# Fitting an antibody Fv to an FtsK gamma domain-containing protein

The starting design was an antibody Fv resting against helices and strands of an FtsK gamma domain-containing protein from Vibrionaceae, with its heavy-chain loops providing most of the interface. All structures and effects described here were predicted by computation, not measured.

Target: MNHDDLMMKLEQREQRILNQVVVGLSEREVFGTSAIQRLCRIGYNFARRIVELGVSEGLFCSVNDYQFSLTEQGKALSEKIKNQQKQPL

Starting design: VH: QVQLQQSGAELVKPGASVKLSCTPSGFSLTKHPVQWVKQRPEQGLEWIGRIFPFGGSIKYDPKFQGKATITADTSSNTAYLQLSSLTSEDTAVYYCASLYNSASNRKVQYYWGQGTTVTVSS VL: DIEMTQSPSSLGVSVGEKVTMSCKSSQNVYNTILGADALAWYQQKPGQSPKLLIYWDSKRYSGVPDRFTGTGSGTDFTLTISSVKAEDLAVYYCQQKNKGPLTFGAGTKLELK

A model of the two together, with the target as the first chain:
Amino acid sequence: MNHDDLMMKLEQREQRILNQVVVGLSEREVFGTSAIQRLCRIGYNFARRIVELGVSEGLFCSVNDYQFSLTEQGKALSEKIKNQQKQPL
Amino acid sequence: QVQLQQSGAELVKPGASVKLSCTPSGFSLTKHPVQWVKQRPEQGLEWIGRIFPFGGSIKYDPKFQGKATITADTSSNTAYLQLSSLTSEDTAVYYCASLYNSASNRKVQYYWGQGTTVTVSS
Amino acid sequence: DIEMTQSPSSLGVSVGEKVTMSCKSSQNVYNTILGADALAWYQQKPGQSPKLLIYWDSKRYSGVPDRFTGTGSGTDFTLTISSVKAEDLAVYYCQQKNKGPLTFGAGTKLELK
């Protein structure tokens, strides 16, 4: 596996994890990295990376030093993903 | 009021280094990315790079690697752009910009600093 | 790097006219996390910092008048001003935010006749 293939697979994993958080924590008013770690079964450093991506993409906001919540854009993405999962054939 | 305050204009000689600062007011840069943008006179915008202190990630446009060094000091709530080995090509306005995701209204907000003019002259 | 090509480089218009300007990327800028094209438009008036107008290709930033519309997909994007006002004199930049480096176009300068 060359360097570009490895970076692509890491990026795809980050995308999947971020979508899990946006859907799986959508009912929480606030969440921390520990909630992400438990939901996604990932380590602390990767959970911090997911927070970094969520904030950079405008999906998470920082509530205080340890807690985050979804932005309006994050909630909208969560509903979009949930609706796609419910579509009948 | 949220804003990004940048350091003052710099007049420097070729071969020197300069360190520019960007200080948010109204939010902590620890949990928000800060990016740097270069604008030469009468020219467009060039993305230099970004720092996200929470995760410790720093990314550069490859053409600025070796020229630019982006750092942050969370204790002073300040991000920095250091430019080394200055030439006339480095004469530009340098902007910091940050995405601030407000917890109070859950809206994404984008802020730009006022810019810092760097003039490299012999 | 994803190259961003804007056209025209400058454009002269009268107040009240409809204006369109183009931004083309060398690669697709669709972001699968966002489910949207990671394309932004900025306005920069003389002597001022840039201001965000449009993000995710078509979403209007807070406080941006509805005469500004972003459209397009994949590699071809358009910013439209439905009825130009004198205050719209500026340079307009597009930026892709899908893949680092987060490159800008060279800009389109809007001049009033």
């Amino acid at each position: 596996m060359n360097h570009d293939d490895l970076m692509m697979k890491l990026e795809q994993r980050e995308q999947r994890i971020l979508n899990q958080v946006v859907v799986g924590l959508s009912e929480r008013e606030v969440f921390g990295t520990s909630a992400i770690q438990r939901l996604c079964r990932i380590g602390y450093n990767f959970a911090r990376r997911i927070v970094e991506l969520g904030v950079s993409e405008g999906l998470f906001c920082s509530v205080n030093d340890y807690q985050f919540s979804l932005t309006e854009q994050g909630k909208a993405l969560s509903e979009k993903i949930k609706n796609q999962q419910k579509q009948p054939l | 009021q949220v804003q990004l305050q940048q350091s003052g204009a710099e007049l420097v000689k070729p071969g020197a280094s300069v360190k520019l600062s960007c200080t948010p007011s109204g939010f902590s840069l620890t949990k928000h990315p800060v990016q740097w943008v270069k604008q030469r006179p009468e020219q467009g915008l060039e993305w230099i790079g970004r720092i996200f202190p929470f995760g410790g990630s720093i990314k550069y446009d490859p053409k600025f690697q070796g020229k630019a060094t982006i750092t942050a000091d969370t204790s002073s709530n300040t991000a920095y752009l250091q430019l080394s080995s200055l030439t006339s090509e480095d004469t530009a306005v340098y902007y910091c910009a940050s995405l601030y995701n407000s917890a109070s209204n859950r809206k994404v907000q984008y802020y730009w600093g006022q810019g810092t003019t760097v003039t490299v002259s012999s | 790097d994803i190259e961003m090509t804007q056209s025209p480089s400058s454009l002269g218009v009268s107040v009240g006219e409809k204006v369109t300007m183009s931004c083309k990327s060398s690669q697709n800028v669709y972001n699968t996390i966002l489910g949207a094209d990671a394309l932004a438009w900025y306005q920069q008036k003389p002597g001022q910092s840039p201001k965000l107008l449009i993000y995710w290709d078509s979403k209007r930033y807070s406080g941006v008048p509805d005469r500004f519309t972003g459209t397009g997909s994949g590699t071809d994007f358009t910013l439209t001003i439905s009825s130009v006002k004198a205050e719209d004199l500026a340079v307009y930049y597009c930026q892709q935010k899908n893949k680092g480096p987060l490159t800008f176009g060279a800009g389109t300068k809007l001049e009033l006749k």

Binder residues carry the prefix H: or L: for the heavy or light chain, and target residues have none. Numbering is sequential along each chain.

In CDR-H2, H:Phe52 and H:Phe54 lay against the helix bearing Arg48, Val51, Glu52 and Val55. CDR-H1 reached the turn around Asp65, while CDR-H3 ran along the strands, hydrogen bonding to the target's backbone. The light chain touched Gln15, Glu57 and Gln73. Each step altered the baseline, the best design up to that point.

## Step 1: H:p.Asn101Arg/H:p.Arg106Leu

Both substitutions fell in CDR-H3. H:Asn101 had hydrogen bonded to the backbone of Val55 and Phe60 and packed against Phe60, Cys61 and Thr71. H:Arg106 had bonded to the backbone of Leu70 and Glu72 and touched Thr71, close to the like-charged Lys75.

The pair was predicted to weaken binding greatly and was dropped. The variant could not be placed reliably on the target, leaving its contacts unknown and the two effects inseparable.

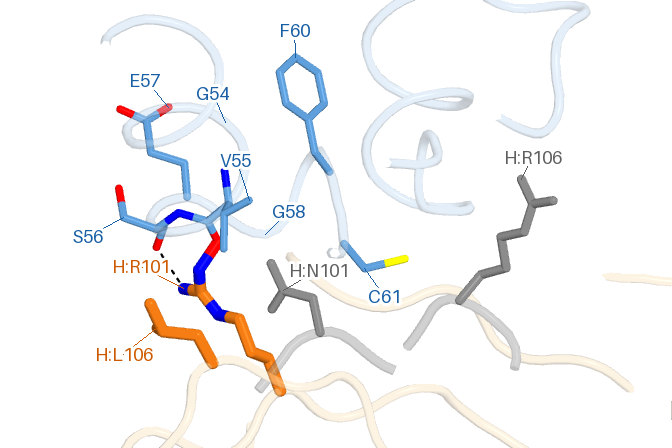
H:p.Asn101Arg/H:p.Arg106Leu near Val55, Phe60 and Cys61, with old side chains gray, new ones orange and target residues blue. These views use one predicted model apiece and draw its polar contacts as dashes; the text follows the consensus of the predictions, so the two can differ.

## Step 2: H:p.Asn101Phe

Here H:Asn101 alone was replaced, exchanging the amide that bonded to Val55 and Phe60 for an aromatic ring.

This was computed to be highly unfavorable, and the baseline stood. Again no trustworthy binding geometry emerged. A phenyl ring is bulky and cannot donate the amide's hydrogen bonds, which plausibly accounted for the loss.

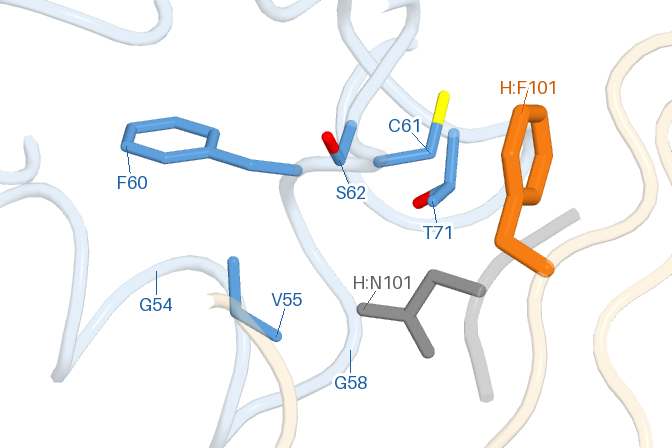
H:p.Asn101Phe laid onto the earlier design's pose, beside Val55, Phe60, Cys61 and Thr71.

## Step 3: L:p.Ala38Arg

L:Ala38, in CDR-L1, had made no consistent contact with the target.

With arginine there, the Fv was predicted to bind better and became the baseline. L:Arg38 formed a salt bridge with Glu57, probably the main benefit, since its long cationic side chain reached a carboxylate that alanine could not. Nearby, L:Ile33 traded Leu18 for contacts with Arg16 and Asn19, and L:Thr32 lost its hydrogen bond to Gln15.

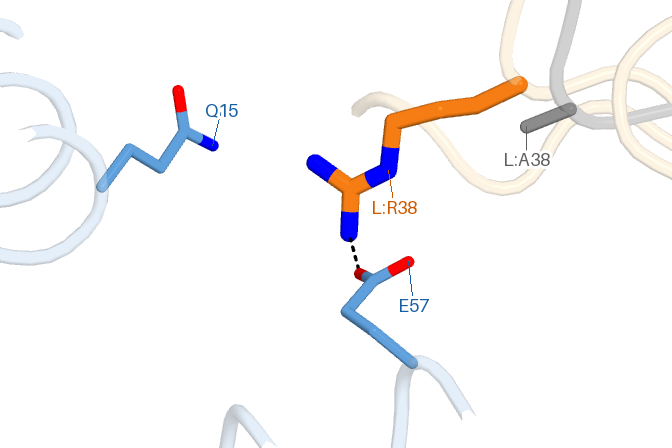
L:p.Ala38Arg with target residues Gln15 and Glu57.

## Step 4: H:p.Asn101Phe with L:Arg38 present

The phenylalanine substitution recurred on the new baseline, where H:Asn101 still bonded to the Val55 and Phe60 backbone and touched Cys61 and Thr71.

Predicted binding was far worse, so asparagine stayed. The ring kept the packing against Cys61 and Thr71 but lost both hydrogen bonds. H:Ala103 also left Val63, and H:Arg106 lost its hold on Thr71 and Glu72, suggesting that the asparagine helped seat the whole loop.

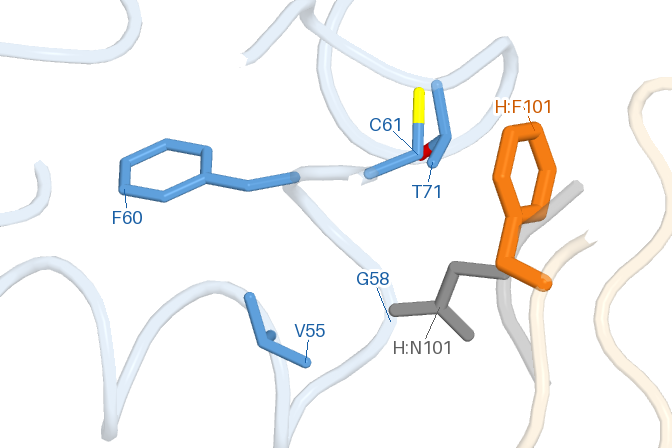
H:p.Asn101Phe among Val55, Gly58, Phe60, Cys61 and Thr71.

## Step 5: H:p.Val108Thr

H:Val108, in CDR-H3, had packed against Gly58, Thr71 and Gln73. Threonine has a similar shape, with a hydroxyl replacing one methyl.

Predicted binding hardly moved, and valine was retained. H:Thr108 only grazed those three residues, while H:Leu99 gained contact with Val55 and H:Asn101 with Phe60. Small gains may have offset a small loss.

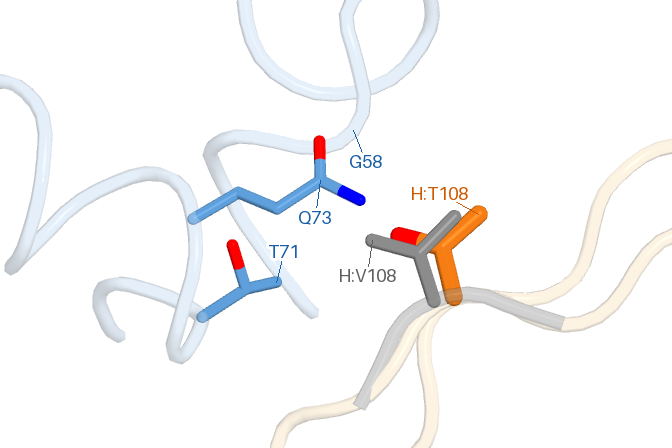
H:p.Val108Thr beside Gly58, Thr71 and Gln73.

## Step 6: H:p.Leu99His/H:p.Ala103Thr

Within CDR-H3, H:Leu99 had rested on Ser56 and H:Ala103 on Val63.

Together these substitutions were computed to be unfavorable and were discarded. Both old contacts survived, and H:His99 added a hydrogen bond to the Val55 backbone while H:Thr103 reached Cys61. Elsewhere, H:Lys31 lost its bond to the Asp65 backbone. The contacts gave no clear explanation, although burying more polar groups may have carried a cost.

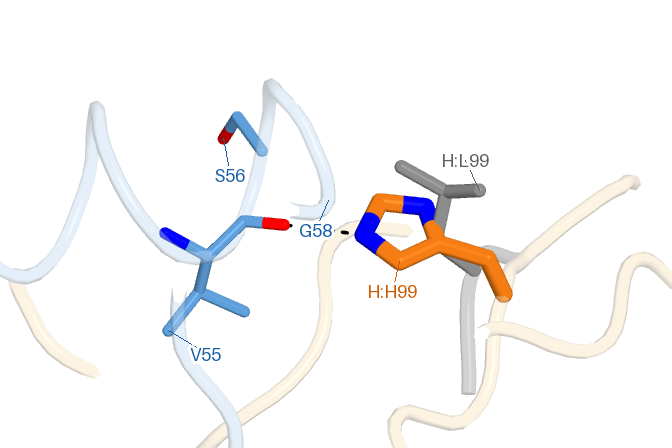
H:p.Leu99His, shown with Val55, Ser56 and Gly58.

## Step 7: H:p.Ser102Gly

H:Ser102, next to the asparagine in CDR-H3, had only brushed Cys61.

Removing its side chain was predicted to weaken binding, and the baseline held. Glycine remained just as marginal to Cys61, while L:Trp56 gained Gln73 and L:Ile33 lost Arg16. These shifts explained little; glycine may instead have made the loop more flexible and costlier to order.

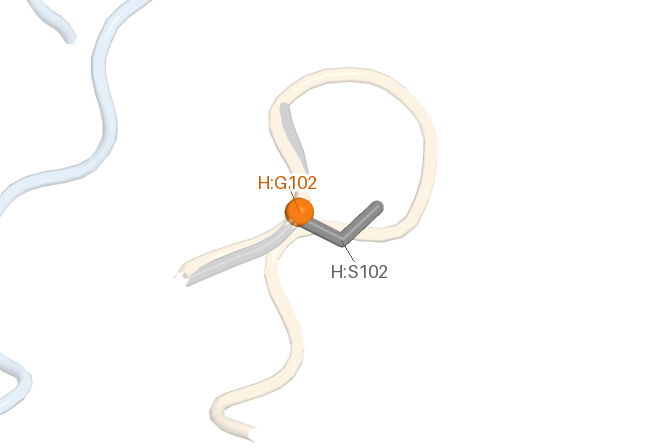
H:p.Ser102Gly, with no target residue near enough to be drawn.

## Step 8: H:p.Pro33Phe/H:p.Arg106Lys

H:Pro33, in CDR-H1, had scarcely reached Val55 and Ser56. H:Arg106 had bonded to Ser69 and the backbone of Leu70 and Glu72, and leaned on Thr71 near Lys75.

The combination was computed to be roughly neutral and was not adopted. H:Phe33 packed on Ser56, which H:Leu99 no longer touched. H:Lys106 lay against Cys61 and Thr71 and kept the main-chain bond with Glu72, but lost those to Ser69 and Leu70. H:Lys31 and H:Ala103 also shed contacts. New packing may have balanced these losses.

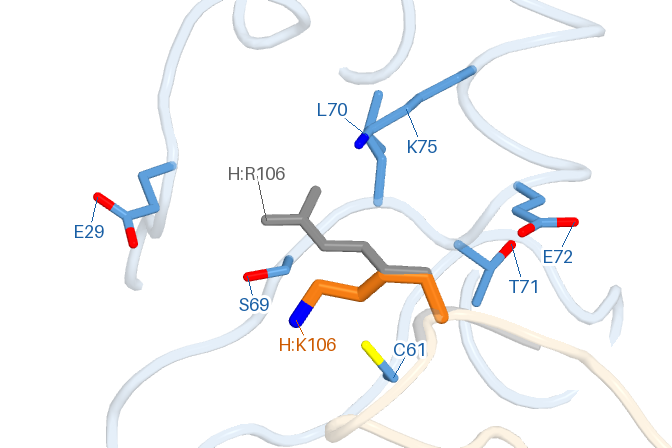
H:p.Arg106Lys near Cys61, Ser69, Leu70, Thr71, Glu72 and Lys75.

## Step 9: H:p.Gly55Ala/H:p.Gly56Asp

In CDR-H2, H:Gly55 had lightly touched Arg48 and Glu52, and H:Gly56 had no stable partner.

The double substitution was predicted to strengthen binding and joined L:Arg38 in the baseline. H:Ala55 packed against Arg48 and Glu52, H:Asp56 made a salt bridge with Arg48, and H:Phe52 gained Val51. A carboxylate suits this basic end of the helix, and a methyl adds surface, but their individual contributions were not separated.

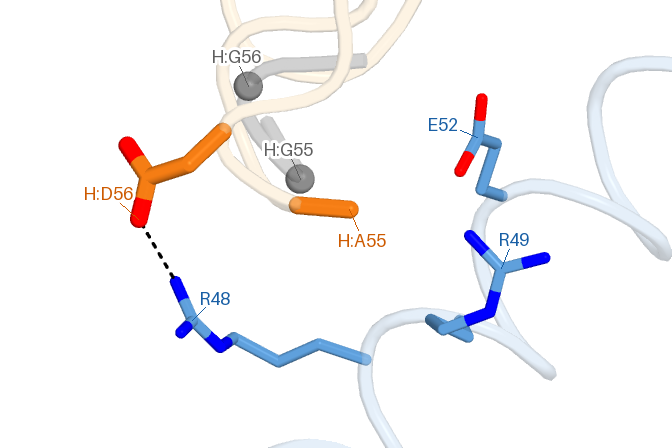
H:p.Gly55Ala/H:p.Gly56Asp facing Arg48, Arg49 and Glu52.

## Step 10: H:p.Ser57Asn/L:p.Ile33Trp

H:Ser57, in CDR-H2, had hydrogen bonded to Glu52. L:Ile33, in CDR-L1, had lain along Gln12, Gln15 and Arg16, its backbone bonded to Asn19.

This variant was predicted to bind worse and was set aside. H:Asn57 preserved the Glu52 bond and added packing, whereas L:Trp33 kept only Gln15 and Arg16. The large indole may have fitted the helix poorly, though either substitution could have been responsible.

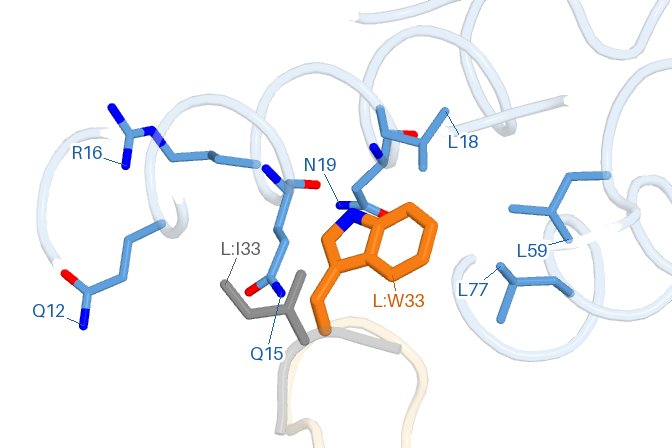
L:p.Ile33Trp against Gln12, Gln15, Arg16 and Asn19.

## Step 11: H:p.Lys31Asn

H:Lys31, in CDR-H1, had packed on Ser62, Asp65 and Phe68 and bonded to the Asp65 backbone.

Asparagine was computed to be favorable and was carried forward. It kept all those contacts and added hydrogen bonds to Ser62 and the Asn64 backbone. Despite the nearby acid, lysine had made no salt bridge, and a short amide able to both donate and accept apparently matched this turn better. Packing shifted elsewhere too, with H:Ala55 leaving Glu52 and H:Val108 touching Thr71.

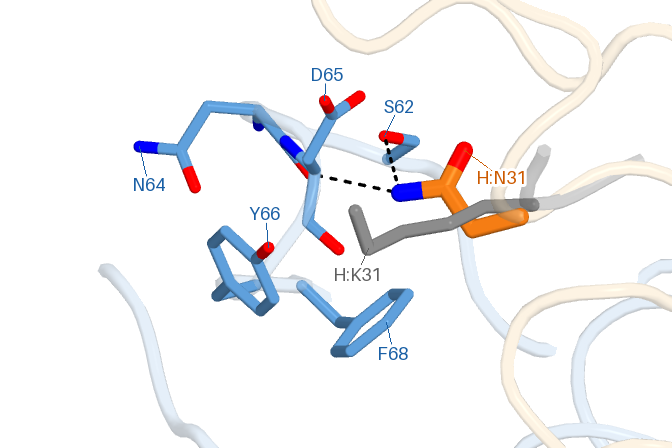
H:p.Lys31Asn with Ser62, Asn64, Asp65 and Phe68.

## Step 12: H:p.Ala103Pro

H:Ala103 had made a single nonpolar contact from CDR-H3, with Val63.

Proline left predicted binding essentially unchanged, so alanine remained. The ring touched Ser62 as well as Val63, while H:Val108 lost Thr71. The loop seemed to accommodate this compact, rigid residue without profiting from it.

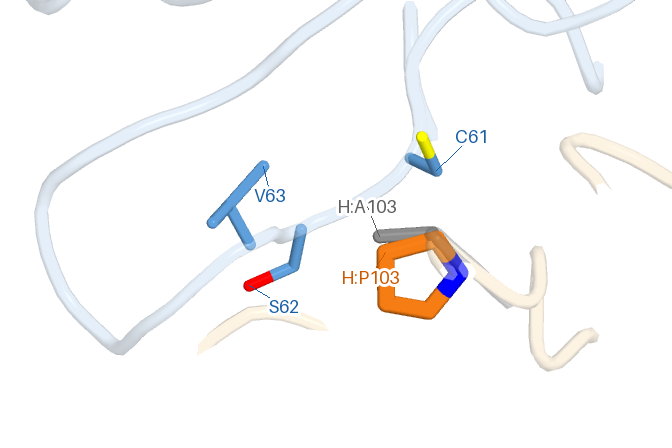
H:p.Ala103Pro next to Cys61, Ser62 and Val63.

## Step 13: L:p.Ile33Arg

In this baseline, L:Ile33 had rested against Gln15 and Asn19.

The computed effect of arginine was negligible, and isoleucine was kept. L:Arg33 held both contacts and added Arg16, but brought two positive charges together; H:Val108 again lost Thr71. Repulsion may have canceled the extra packing.

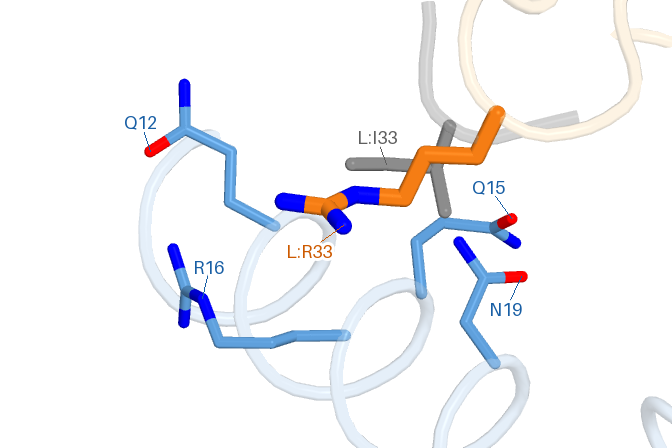
L:p.Ile33Arg alongside Gln12, Gln15, Arg16 and Asn19.

## Step 14: H:p.Thr30Tyr/H:p.Asn101Arg

H:Thr30, in CDR-H1, had touched Asp65. H:Asn101 had packed on Cys61, bonded to the Val55 and Phe60 backbone, and made a main-chain bond with Ser62.

The pair was computed to be strongly unfavorable and was rejected. H:Tyr30 extended to Tyr66, but H:Arg101 retained only the Cys61 contact. Arginine was not tested alone, yet the lost hydrogen bonds were the likeliest cause, as every variant lacking this asparagine fared very poorly.

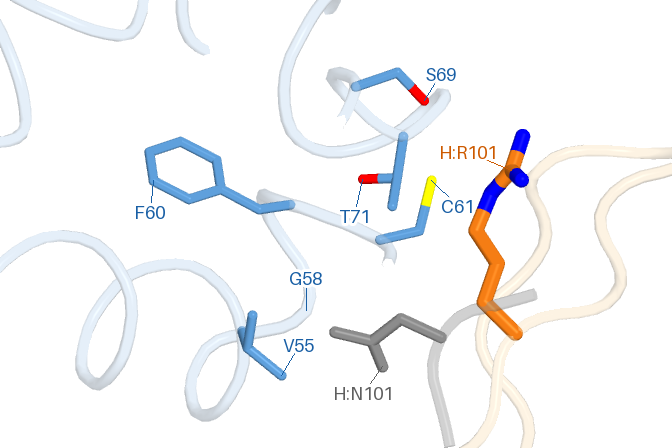
H:p.Asn101Arg near Val55, Phe60, Cys61 and Thr71.

## Step 15: H:p.Phe54Ser

H:Phe54, in CDR-H2, had nestled among Thr33, Arg48, Val51, Tyr66 and Phe68, with its backbone bonded to Arg48.

Serine was predicted to weaken binding and was not kept. Only the backbone bond survived, presumably because so small a side chain left the largely hydrophobic hollow empty. H:Asn31 also lost its bonds to Ser62 and Asn64 and its packing on Asp65, suggesting that the ring had supported CDR-H1.

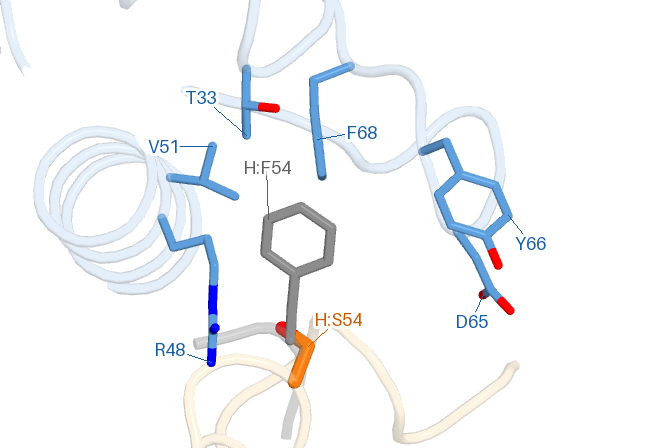
H:p.Phe54Ser surrounded by Thr33, Arg48, Val51, Tyr66 and Phe68.

## The resulting design

The best design was that of step 11, carrying H:p.Lys31Asn/H:p.Gly55Ala/H:p.Gly56Asp/L:p.Ala38Arg. It was predicted to bind far better than the start, through a confidently modeled interface.

Final design: VH: QVQLQQSGAELVKPGASVKLSCTPSGFSLTNHPVQWVKQRPEQGLEWIGRIFPFADSIKYDPKFQGKATITADTSSNTAYLQLSSLTSEDTAVYYCASLYNSASNRKVQYYWGQGTTVTVSS VL: DIEMTQSPSSLGVSVGEKVTMSCKSSQNVYNTILGADRLAWYQQKPGQSPKLLIYWDSKRYSGVPDRFTGTGSGTDFTLTISSVKAEDLAVYYCQQKNKGPLTFGAGTKLELK

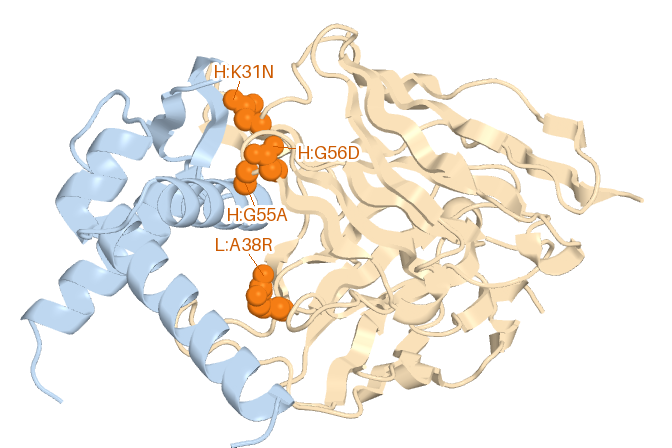
The final complex, with the target pale blue, the binder pale orange and side chains differing from the start as orange spheres.

## What this target wants from a binder

The predictions favored short amides against the target's exposed backbone, above all H:Asn101 at Val55 and Phe60, and also H:Asn31 along Ser62 to Asp65. They favored an aromatic ring at H:Phe54, in the hollow between Val51 and Phe68. Complementary charges completed the interface: L:Arg38 opposite Glu57 and, in combination with H:Ala55, H:Asp56 opposite Arg48.

They disfavored bulky replacements for H:Asn101, a small polar residue in place of H:Phe54, and glycine in place of H:Ser102. H:Ala103, H:Val108 and L:Ile33 each tolerated a substitution without predicted gain. Extra contacts alone did not reliably improve predicted binding; the favored changes gave specific polar groups on the target a well-matched partner.